The target is a MoaF-like domain-containing protein from *Conidiobolus coronatus*; the sequence used, which may be one domain of it, is: MKYFLTILFATIFGLSTTVSARLTTNPLIGKTLKFSYPKEGYEYISKYLNETHLEWKILKTPDNQPVRTGTEAYTFRKIAKNIYFISWSEANGTDVIHIIDMNESKIFAHITFKDEQNPDGRRKKLNREGFVIDQT
The starting binder, a nanobody numbered sequentially along its chain, is: QVQLVESGGGLVQPGGRLRLSCAASGFTFSRALMQWYRQSPGTERELVAAIAGGSGYADYGDSVKGRFTISRDNAKTTVYLEMNSLKPEDTATYYCSAAIDAKEYWGRGTQVTVSS

Folding the sequences together gives this model.
């Protein structure tokens, strides 16, 4: 869904300026992005279905795990020009944060999950750096 | 118009070395993600190495880590793959790829054959 925000501006000593700014919608909507982490041997895609939901599918894992897919409610924020913050929580208790830099075709992922050996303690975490390709 | 032209492939003995080059034009090279892929007949393309434009961050597929080095020369708009300790399993067509704002472009490939 698109919306338009007009920003009206302060007047200084009888001088009035008006600047209209248009908030863009989430520019990832409708895109299919492939993420690759060569060091970890891990690849997956995300499809940004609309303002609220994405779909993901694992393409490759380092230990030949079964292919998995999911649909998640995500939070989106533009943090700089062509740099986006994406986060979601999965039903299995995994939490994911992506920083996607389309300028350099890079992704940083922060992932946390339950430590099965110590479930009442600190969560396990992974930090991954990788690459992003727009496959739309 | 984006152009990527690979060179430096050839026939080499096991344990040998090669240096691949990819001359690039038609885009802002210094911002682009540059990548090397390879493909053997009957297999899917495999990401071999990648190097980011701005930061120069490089990463490698597990099968080549420690043997191959990716580098770039922004002044010459060229990306390189230095291949050492070559094995018969490295035999493939090697493709240069550029990603500009995450959009991917491909070269035609260069053949590397490792055989005794």
């Amino acid at each position: 869904m698109k919306y338009f925000l007009t920003i009206l501006f302060a007047t200084i000593f009888g001088l009035s300026t008006t600047v209209s700014a248009r908030l863009t919608t989430n520019p990832l909507i409708g895109k299919t992005l492939k993420f690759s982490y060569p060091k970890e041997g891990y690849e997956y895609i995300s499809k940004y279905l609309n303002e609220t939901h994405l779909e993901w599918k694992i393409l490759k894992t380092p230990d030949n795990q079964p292919v998995r897919t999911g649909t998640e409610a995500y939070t989106f924020r533009k943090i700089a020009k062509n740099i986006y913050f994406i986060s979601w929580s999965e039903a299995n208790g995994t939490d994911v944060i992506h920083i996607i830099d389309m300028n350099e075709s890079k992704i940083f992922a922060h992932i946390t999950f339950k430590d099965e050996q110590n479930p009442d303690g600190r969560r396990k975490k992974l930090n991954r750096e990788g690459f992003v390709i727009d496959q739309t | 118009q984006v152009q990527l032209v690979e060179s430096g492939g050839g026939l080499v003995q096991p344990g040998g070395r090669l240096r691949l080059s990819c001359a690039a034009s038609g885009f802002t090279f210094s911002r682009a993600l540059m990548q090397w892929y390879r493909q053997s007949p009957g297999t899917e393309r495999e990401l071999v190495a990648a190097i980011a434009g701005g930061s120069g961050y490089a990463d490698y597929g597990d099968s080549v880590k420690g043997r191959f080095t990716i580098s770039r020369d922004n002044a010459k708009t060229t990306v390189y793959l230095e291949m050492n300790s070559l094995k018969p399993e490295d035999t493939a067509t090697y493709y240069c790829s550029a990603a500009i704002d995450a959009k991917e472009y491909w070269g035609r490939g260069t053949q590397v054959t490792v055989s005794s």
Structures and outcomes alike are computed, not measured: each effect reported here rests on how a structure prediction model scored the interface.

### Mutant 1: A102G

The first substitution, A102G, was made in the starting design, which served as the current lead. It was predicted to make the nanobody bind the target worse, so the lead stayed as it was.

Ala102 sits in CDR3, the longest-reaching loop of many nanobodies. In the lead its small methyl side chain rested against the target's Met102 and Ile133. Its backbone also hydrogen-bonded to the target's Ser105 and, backbone to backbone, to Asp134. The model could not place Gly102 reliably, so its contacts can't be compared one by one. A plausible reason for the loss is that glycine has no side chain to offer those hydrophobic neighbors and makes the loop more flexible.

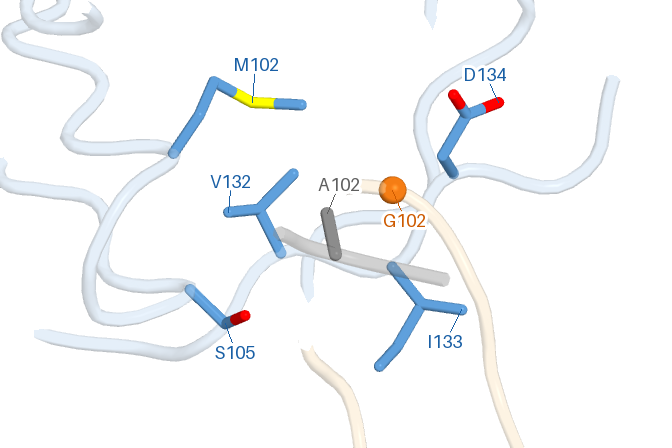
Close-up of A102G laid onto the earlier design's pose, with the old side chain gray, the new one orange, and the target's Met102, Ser105, Val132, Ile133 and Asp134 blue. Throughout, dashed lines are the polar contacts of just the one model drawn; a bond that most other predictions lack is treated as absent in the text.

### Mutant 2: G54S and D101N

This mutant was built from the current lead with two substitutions, G54S in CDR2 and D101N in CDR3. Toward the target, it was predicted to be the stronger binder, and it became the new lead.

Gly54 had only grazed the target's Glu104. Ser54 hydrogen-bonded to that same residue twice, once through its backbone and once through its side chain. At position 101, both the old Asp and the new Asn made only slight contact with the target's Met102, Asn103 and Ser105. The visible gain was therefore at Ser54, where a small polar side chain suits an acidic partner. Still, the two changes came together, and removing the negative charge of Asp101 may have contributed too.

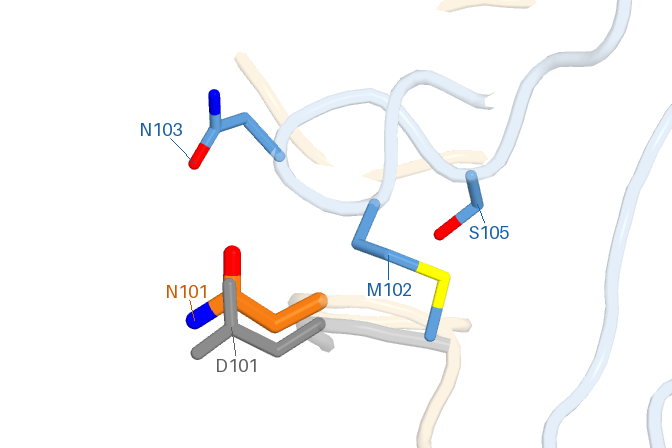
Close-up of D101N, with the target's Met102, Asn103 and Ser105.

### Mutant 3: D59W

Substitution: D59W, in CDR2. Predicted binding call: weakened relative to the current lead, which was kept.

Asp59 had lain against the target's Pro38, Lys39 and Phe131, and its side chain hydrogen-bonded to the backbone of Lys39. Its one apparent drawback was a like charge nearby, the target's Glu40. Trp59 still touched Pro38, added Gly130, and hydrogen-bonded to the backbone of Glu129 instead. Meanwhile the binder's Tyr57 lost its contacts with the target's Glu129 and Phe131. The likely reason is size: the bulky indole seems to have gained its own contacts at the expense of its neighbor's.

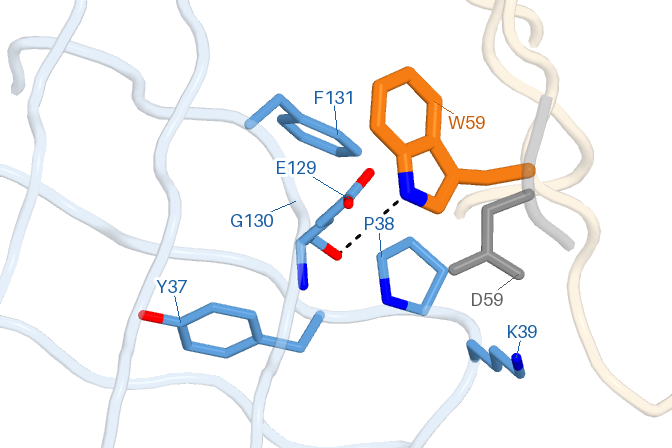
Close-up of D59W, with the target's Tyr37, Pro38, Lys39, Glu129, Gly130 and Phe131.

### Mutant 4: N101M

Binding of the target by this nanobody after N101M, a CDR3 substitution, was predicted to improve. The mutant became the new lead.

Asn101 had made only glancing contact with the target's Met102, Asn103 and Ser105. Met101 settled firmly against Asn82 and Met102 of the target. Elsewhere, the binder's framework residue Leu47 picked up a contact with the target's Pro38. The probable explanation is hydrophobicity: a long, nonpolar side chain can bury itself against the target's own methionine, which a short polar amide does less well.

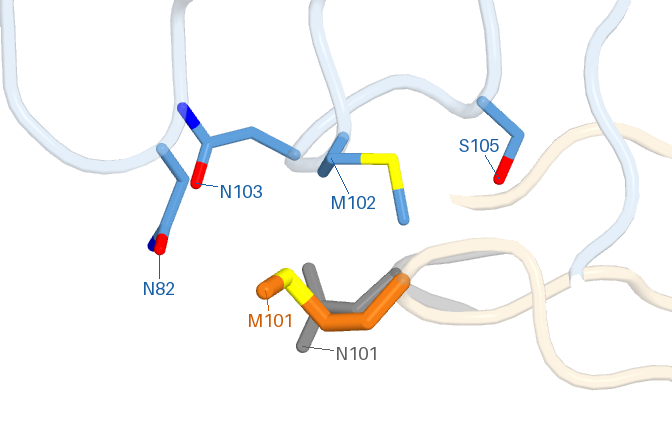
Close-up of N101M, with the target's Asn82, Met102, Asn103 and Ser105.

### Mutant 5: S54Q

Binding to the target under S54Q, a substitution in CDR2, was predicted to be preserved. With no clear gain, the current lead was retained.

Ser54 had been making two hydrogen bonds to the target's Glu104, one from its backbone and one from its side chain. Gln54 kept the backbone bond, but its longer side chain lay against Glu104 rather than hydrogen-bonding to it. Two more distant contacts also disappeared: the salt bridge from the binder's Arg31 to Glu104, and a hydrogen bond from the binder's Lys65 to the backbone of the target's Lys39. Glutamine is polar like serine, which may be why it was tolerated, though the contacts alone would have suggested some cost.

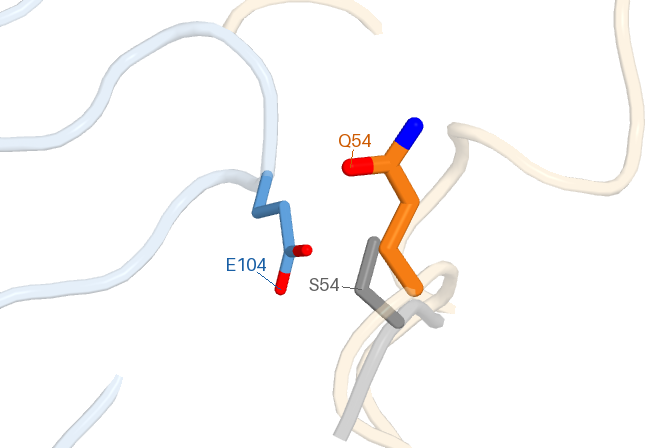
Close-up of S54Q, with the target's Glu104.

### Mutant 6: R31K

Record for R31K, in CDR1. Predicted outcome: no change in affinity to speak of, and the current lead stood.

Arg31 had formed a salt bridge with the target's Glu104. Lys31 came only slightly into contact with Glu104 and the neighboring Asn103, and the binder's Lys65 again lost its hydrogen bond to the backbone of the target's Lys39. Lysine keeps the positive charge, so a general attraction toward Glu104 probably survived even without the close pairing. The result suggests that this salt bridge, though attractive on paper, carried little of the predicted binding.

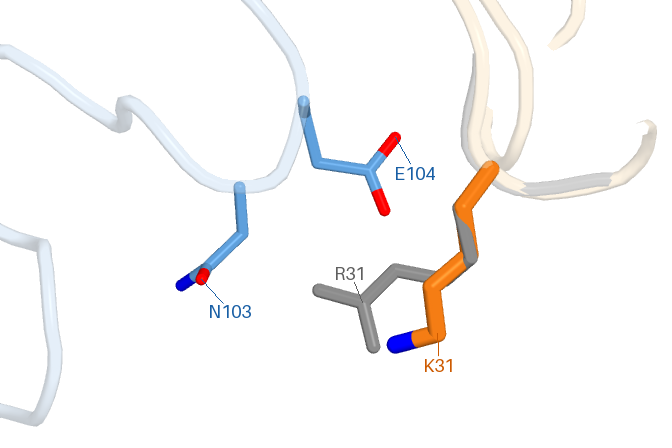
Close-up of R31K, with the target's Asn103 and Glu104.

### Mutant 7: R31H and A50E

Two substitutions, R31H in CDR1 and A50E in CDR2, were predicted to make the nanobody bind the target worse. The current lead was not replaced.

His31 only brushed the target's Asn103, giving up Arg31's salt bridge with Glu104. Ala50 had rested on the target's Phe131; Glu50 left that ring and formed a salt bridge with Lys106. The binder's Gln35 gained a contact with Phe131, and its Asp59 gained a salt bridge with Lys39 while leaving Pro38. Tyr57, however, lost both Glu129 and Phe131. One reading is that new charge pairs did not repay the hydrophobic packing lost around Phe131. The two changes were not tested separately, so neither can be blamed alone.

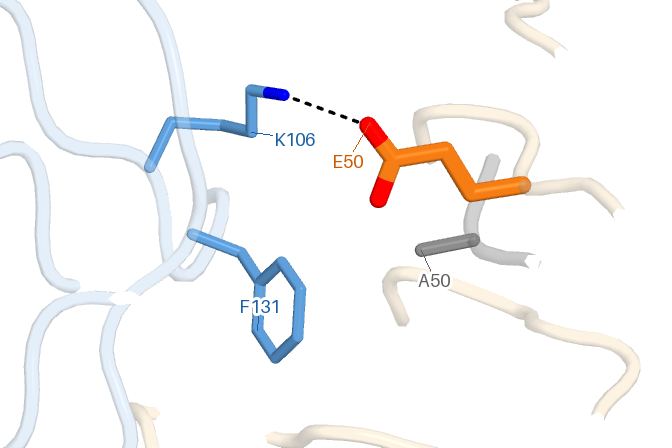
Close-up of A50E, with the target's Lys106 and Phe131.

### Mutant 8: A102P and E104R

This mutant was built from the current lead with two CDR3 substitutions, A102P and E104R. Toward the target, it was predicted to be by far the weaker binder, and it was set aside.

In the lead, Ala102 touched the target's Met102, Val132, Ile133 and Asp134 and kept its backbone hydrogen bonds to Ser105 and Asp134, while the binder's Glu104 lay against Ile133. In the mutant the nanobody docked differently. Pro102 ended up only lightly touching the target's Pro27 and Lys31. Arg104 did find an opposite charge, forming a salt bridge with Asp134 and hydrogen-bonding to its backbone. Proline cannot donate a backbone hydrogen bond and stiffens a loop, which may have helped to dislodge CDR3, but Arg104 could share the responsibility.

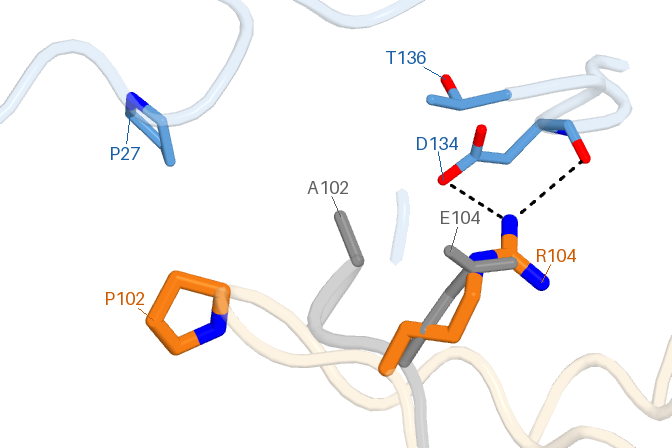
Close-up of A102P and E104R, with the old binder laid onto the new pose and the target's Pro27, Asp134 and Thr136.

### Mutant 9: I100L

Substitution: I100L, in CDR3. Predicted binding call: weakened relative to the current lead, which was carried on unchanged.

Ile100 and Leu100 behaved alike at the interface, each making only slight contact with the target's Ser105. The one listed loss was elsewhere, the salt bridge between the binder's Arg31 and the target's Glu104. R31K had lost that same bridge with little predicted effect, so it is a poor explanation here. The two side chains are equally greasy but differ in shape, and that might matter to how the loop holds itself. The contacts don't settle the question.

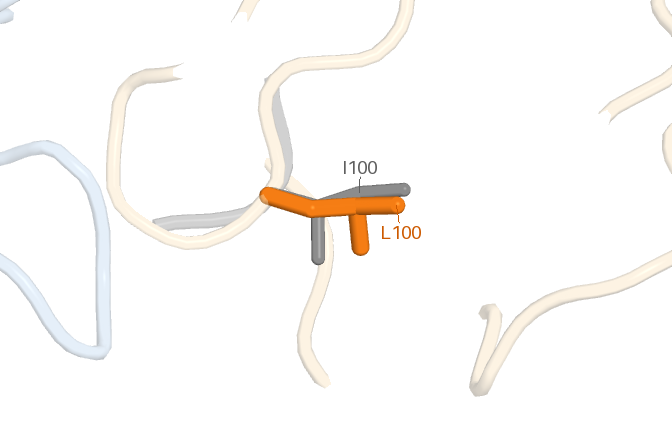
Close-up of I100L, where no target residue is close enough to be drawn.

### Mutant 10: A102Q

Binding of the target by this nanobody after A102Q, in CDR3, was predicted to deteriorate severely. The current lead remained in place.

Gln102 kept only its contact with the target's Asp134. Gone were the contacts with Met102, Val132 and Ile133, along with the backbone hydrogen bonds to Ser105 and Asp134. The whole pose shifted. The binder's Leu33 reached Ile133, and Ser55 took over hydrogen bonding to Glu104 from Ser54. Arg31's salt bridge with Glu104 and Asp59's hydrogen bond to the backbone of Lys39 were both lost. A longer, polar side chain probably does not fit where the small alanine had nestled.

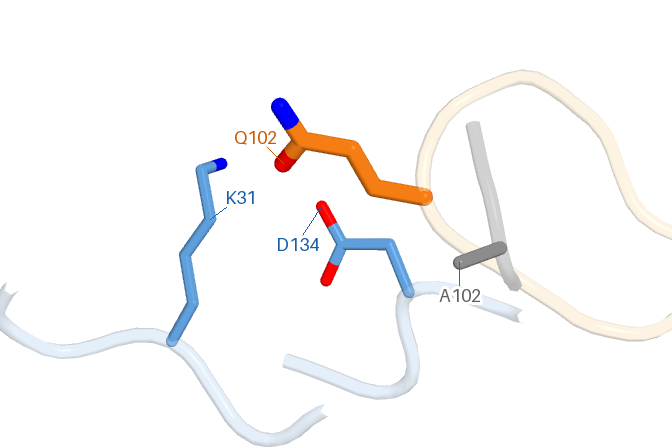
Close-up of A102Q, with the old binder laid onto the new pose and the target's Lys31 and Asp134.

### Mutant 11: E104Y

Binding to the target under E104Y, another CDR3 substitution, was predicted to be badly impaired. The current lead was kept.

Tyr104 still lay against the target's Ile133, just as Glu104 had, and the binder's Lys103 gained a contact with Asp134. The losses were in CDR2: Tyr57 came away from the target's Glu129, and Asp59 came away from Phe131, though it also escaped the like charge of Glu40. The bulk of the aromatic ring may have disturbed the surrounding fit, but these modest contact changes do not fully account for so large a predicted drop.

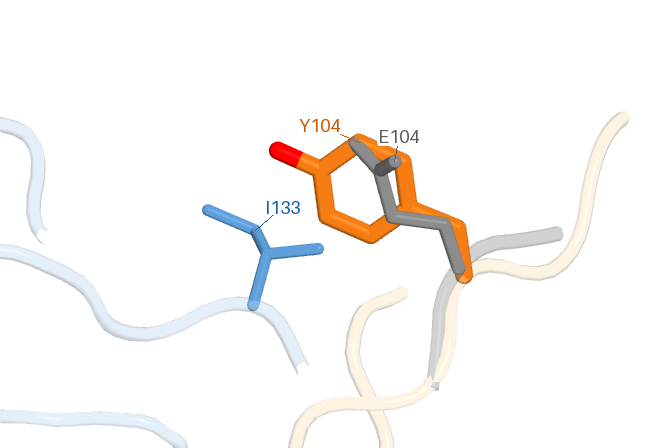
Close-up of E104Y, with the target's Ile133.

### Mutant 12: L33Y

Record for L33Y, in CDR1. Predicted outcome: gain of affinity. This mutant became the new lead.

Leu33 had touched the target's Ser105 and Phe131. Tyr33 held both and extended to Lys106 and Gly130. Around it, the binder's Gln35 and Leu47 gained contacts with Phe131, and Arg31 packed against Glu104. There were costs as well: Tyr57 and Asp59 left Phe131, and Ser54 lost its backbone hydrogen bond to Glu104. The likely reason for the net gain is that a broad aromatic side chain covers more of the surface around Phe131 than leucine can.

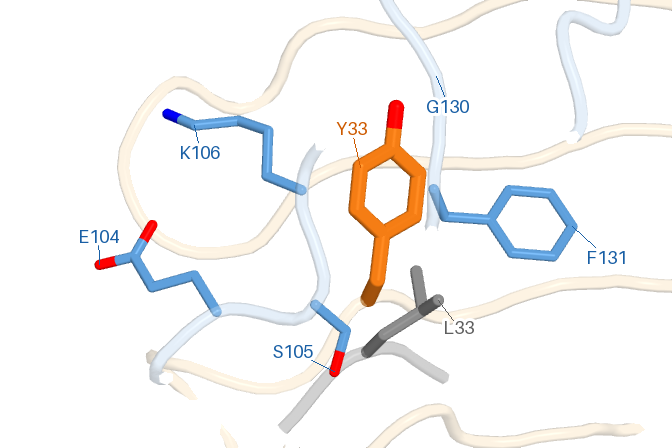
Close-up of L33Y, with the target's Glu104, Ser105, Lys106, Gly130 and Phe131.

### Mutant 13: S55A

The CDR2 substitution S55A was predicted to make the nanobody bind the target no differently. The current lead was retained.

Ser55 had made only slight contact with the target's Glu129, and Ala55 made no lasting contact at all. The binder's Asp59 also lost its hydrogen bond to the backbone of the target's Lys39. Since Ser55 contributed so little to begin with, trimming its hydroxyl probably had little to take away.

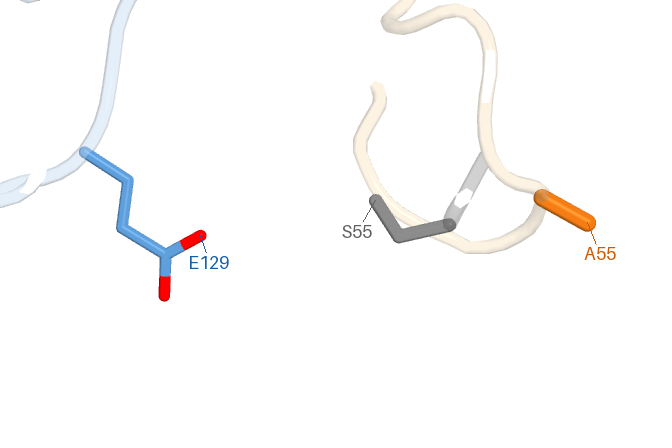
Close-up of S55A, with the target's Glu129.

### Mutant 14: Y33R

This mutant was built from the current lead with the CDR1 substitution Y33R. Toward the target, it was predicted to be much the weaker binder, and it was not carried forward.

Tyr33 had covered the target's Ser105, Lys106, Gly130 and Phe131; Arg33 kept only Phe131. The binder's Gln35 and Ala50 also lost Phe131, and Arg31 lost its packing on Glu104. New contacts from Tyr57 to Lys39, and a restored backbone hydrogen bond from Ser54 to Glu104, did not make up for this in the prediction. Arginine brings a positive charge close to the target's Lys106, a likely source of repulsion, in place of a neutral aromatic ring.

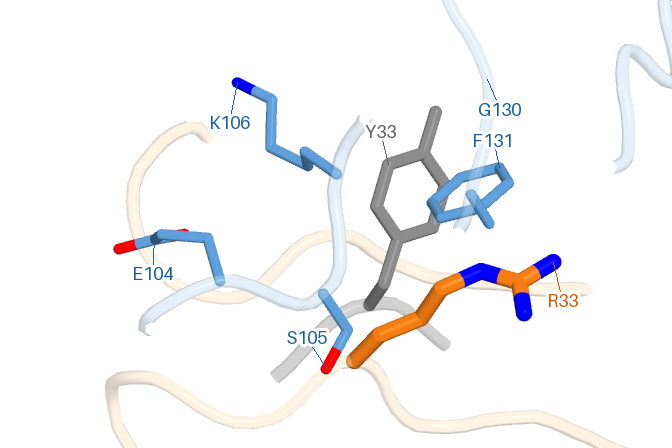
Close-up of Y33R, with the target's Glu104, Ser105, Lys106, Gly130 and Phe131.

### Mutant 15: Y57V

Substitution: Y57V, in CDR2. Predicted binding call: essentially unchanged relative to the current lead, which stayed.

Tyr57 had rested on the target's Glu129, while the shorter Val57 made no steady contact. The binder's Asp59 lost its hydrogen bond to the backbone of Lys39, but Ser54 regained its backbone hydrogen bond to Glu104. By this stage Tyr57 no longer touched Phe131, so it probably had little left to lose.

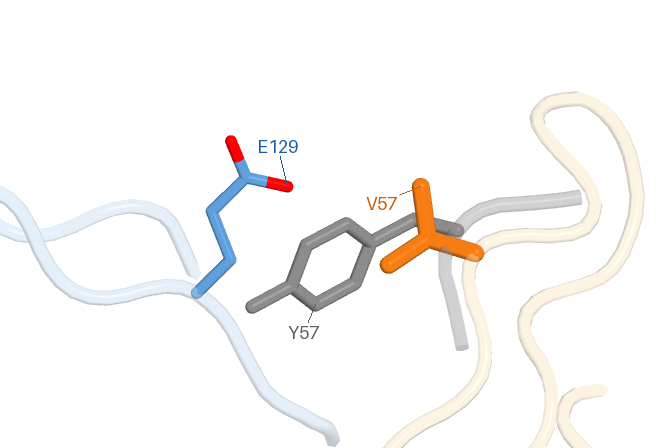
Close-up of Y57V, with the target's Glu129.

### Mutant 16: Y57I

Binding of the target by this nanobody after Y57I, at the same CDR2 position, was predicted to remain comparable. The current lead was kept.

Ile57 only skimmed the target's Glu129. As with valine, Asp59 lost its hydrogen bond to the backbone of Lys39 and Ser54 regained one to Glu104. The binder's Ala50 also gained a contact with Pro38. Together, the two mutants suggest that the aromatic ring at position 57 was not essential in this lead.

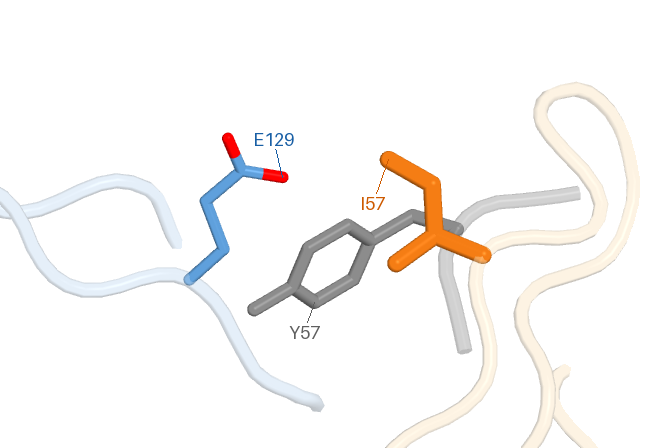
Close-up of Y57I, with the target's Glu129.

### Mutant 17: S55Y and A102H

Binding to the target under the paired substitutions S55Y, in CDR2, and A102H, in CDR3, was predicted to be severely impaired. The current lead was not replaced.

Ser55 had barely reached the target's Glu129, whereas Ala102 still held its place against Met102, Val132 and Ile133, with backbone hydrogen bonds to Ser105 and Asp134. Neither Tyr55 nor His102 could be placed reliably, so their contacts remain unknown. Both new side chains are much larger than the old ones, and crowding is a reasonable suspicion. The pair was not separated, so the blame cannot be assigned.

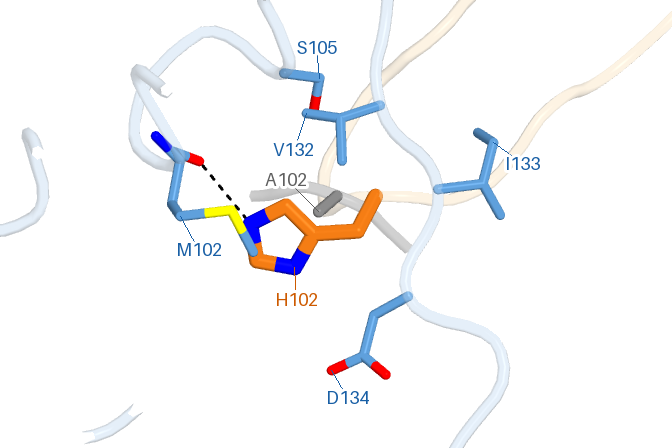
Close-up of A102H, with the target's Met102, Ser105, Val132, Ile133 and Asp134.

### The final design

The best design overall was the L33Y mutant, which also carried G54S and, at position 101, Met in place of the original Asp. It was predicted to bind far better than the starting nanobody, and its interface was modelled with confidence. Its sequence is: QVQLVESGGGLVQPGGRLRLSCAASGFTFSRAYMQWYRQSPGTERELVAAIAGSSGYADYGDSVKGRFTISRDNAKTTVYLEMNSLKPEDTATYYCSAAIMAKEYWGRGTQVTVSS

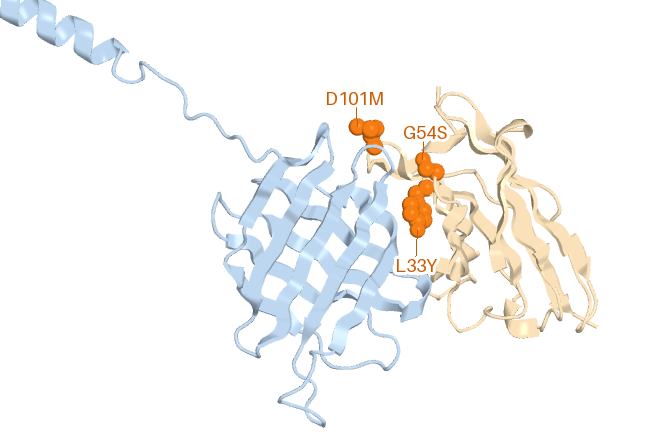
The whole final complex, with the target pale blue, the binder pale orange, and the side chains that differ from the start shown as orange spheres.

### What this target wants from a binder

The predictions favor a nanobody that covers the hydrophobic patch around the target's Phe131, Ile133 and Met102, and meets the polar groups at its edge.

Position 102 was the most demanding. Alanine was preferred there: glycine was worse, glutamine far worse, and proline and histidine each appeared in pairs that fared far worse. Position 33 favored a large, neutral aromatic; tyrosine beat leucine, and arginine, close to Lys106, was strongly disfavored. Position 101 favored the nonpolar methionine over asparagine.

Glu104 of the binder is best left alone, since tyrosine there was far worse and arginine failed in a pair. Asp59 was preferred to tryptophan, and Ile100 to leucine, though the latter preference is unexplained. Ala50 sits well on Phe131; glutamate there was tried only alongside R31H, and that pair was worse.

Other positions left more freedom. Position 54 accepted serine or glutamine facing the target's Glu104, position 31 accepted arginine or lysine, position 55 accepted alanine, and position 57 accepted valine or isoleucine.

The things to avoid, then, are bulk at position 102, positive charge beside Lys106, and new salt bridges bought by giving up packing on Phe131, although that last warning rests on a paired change.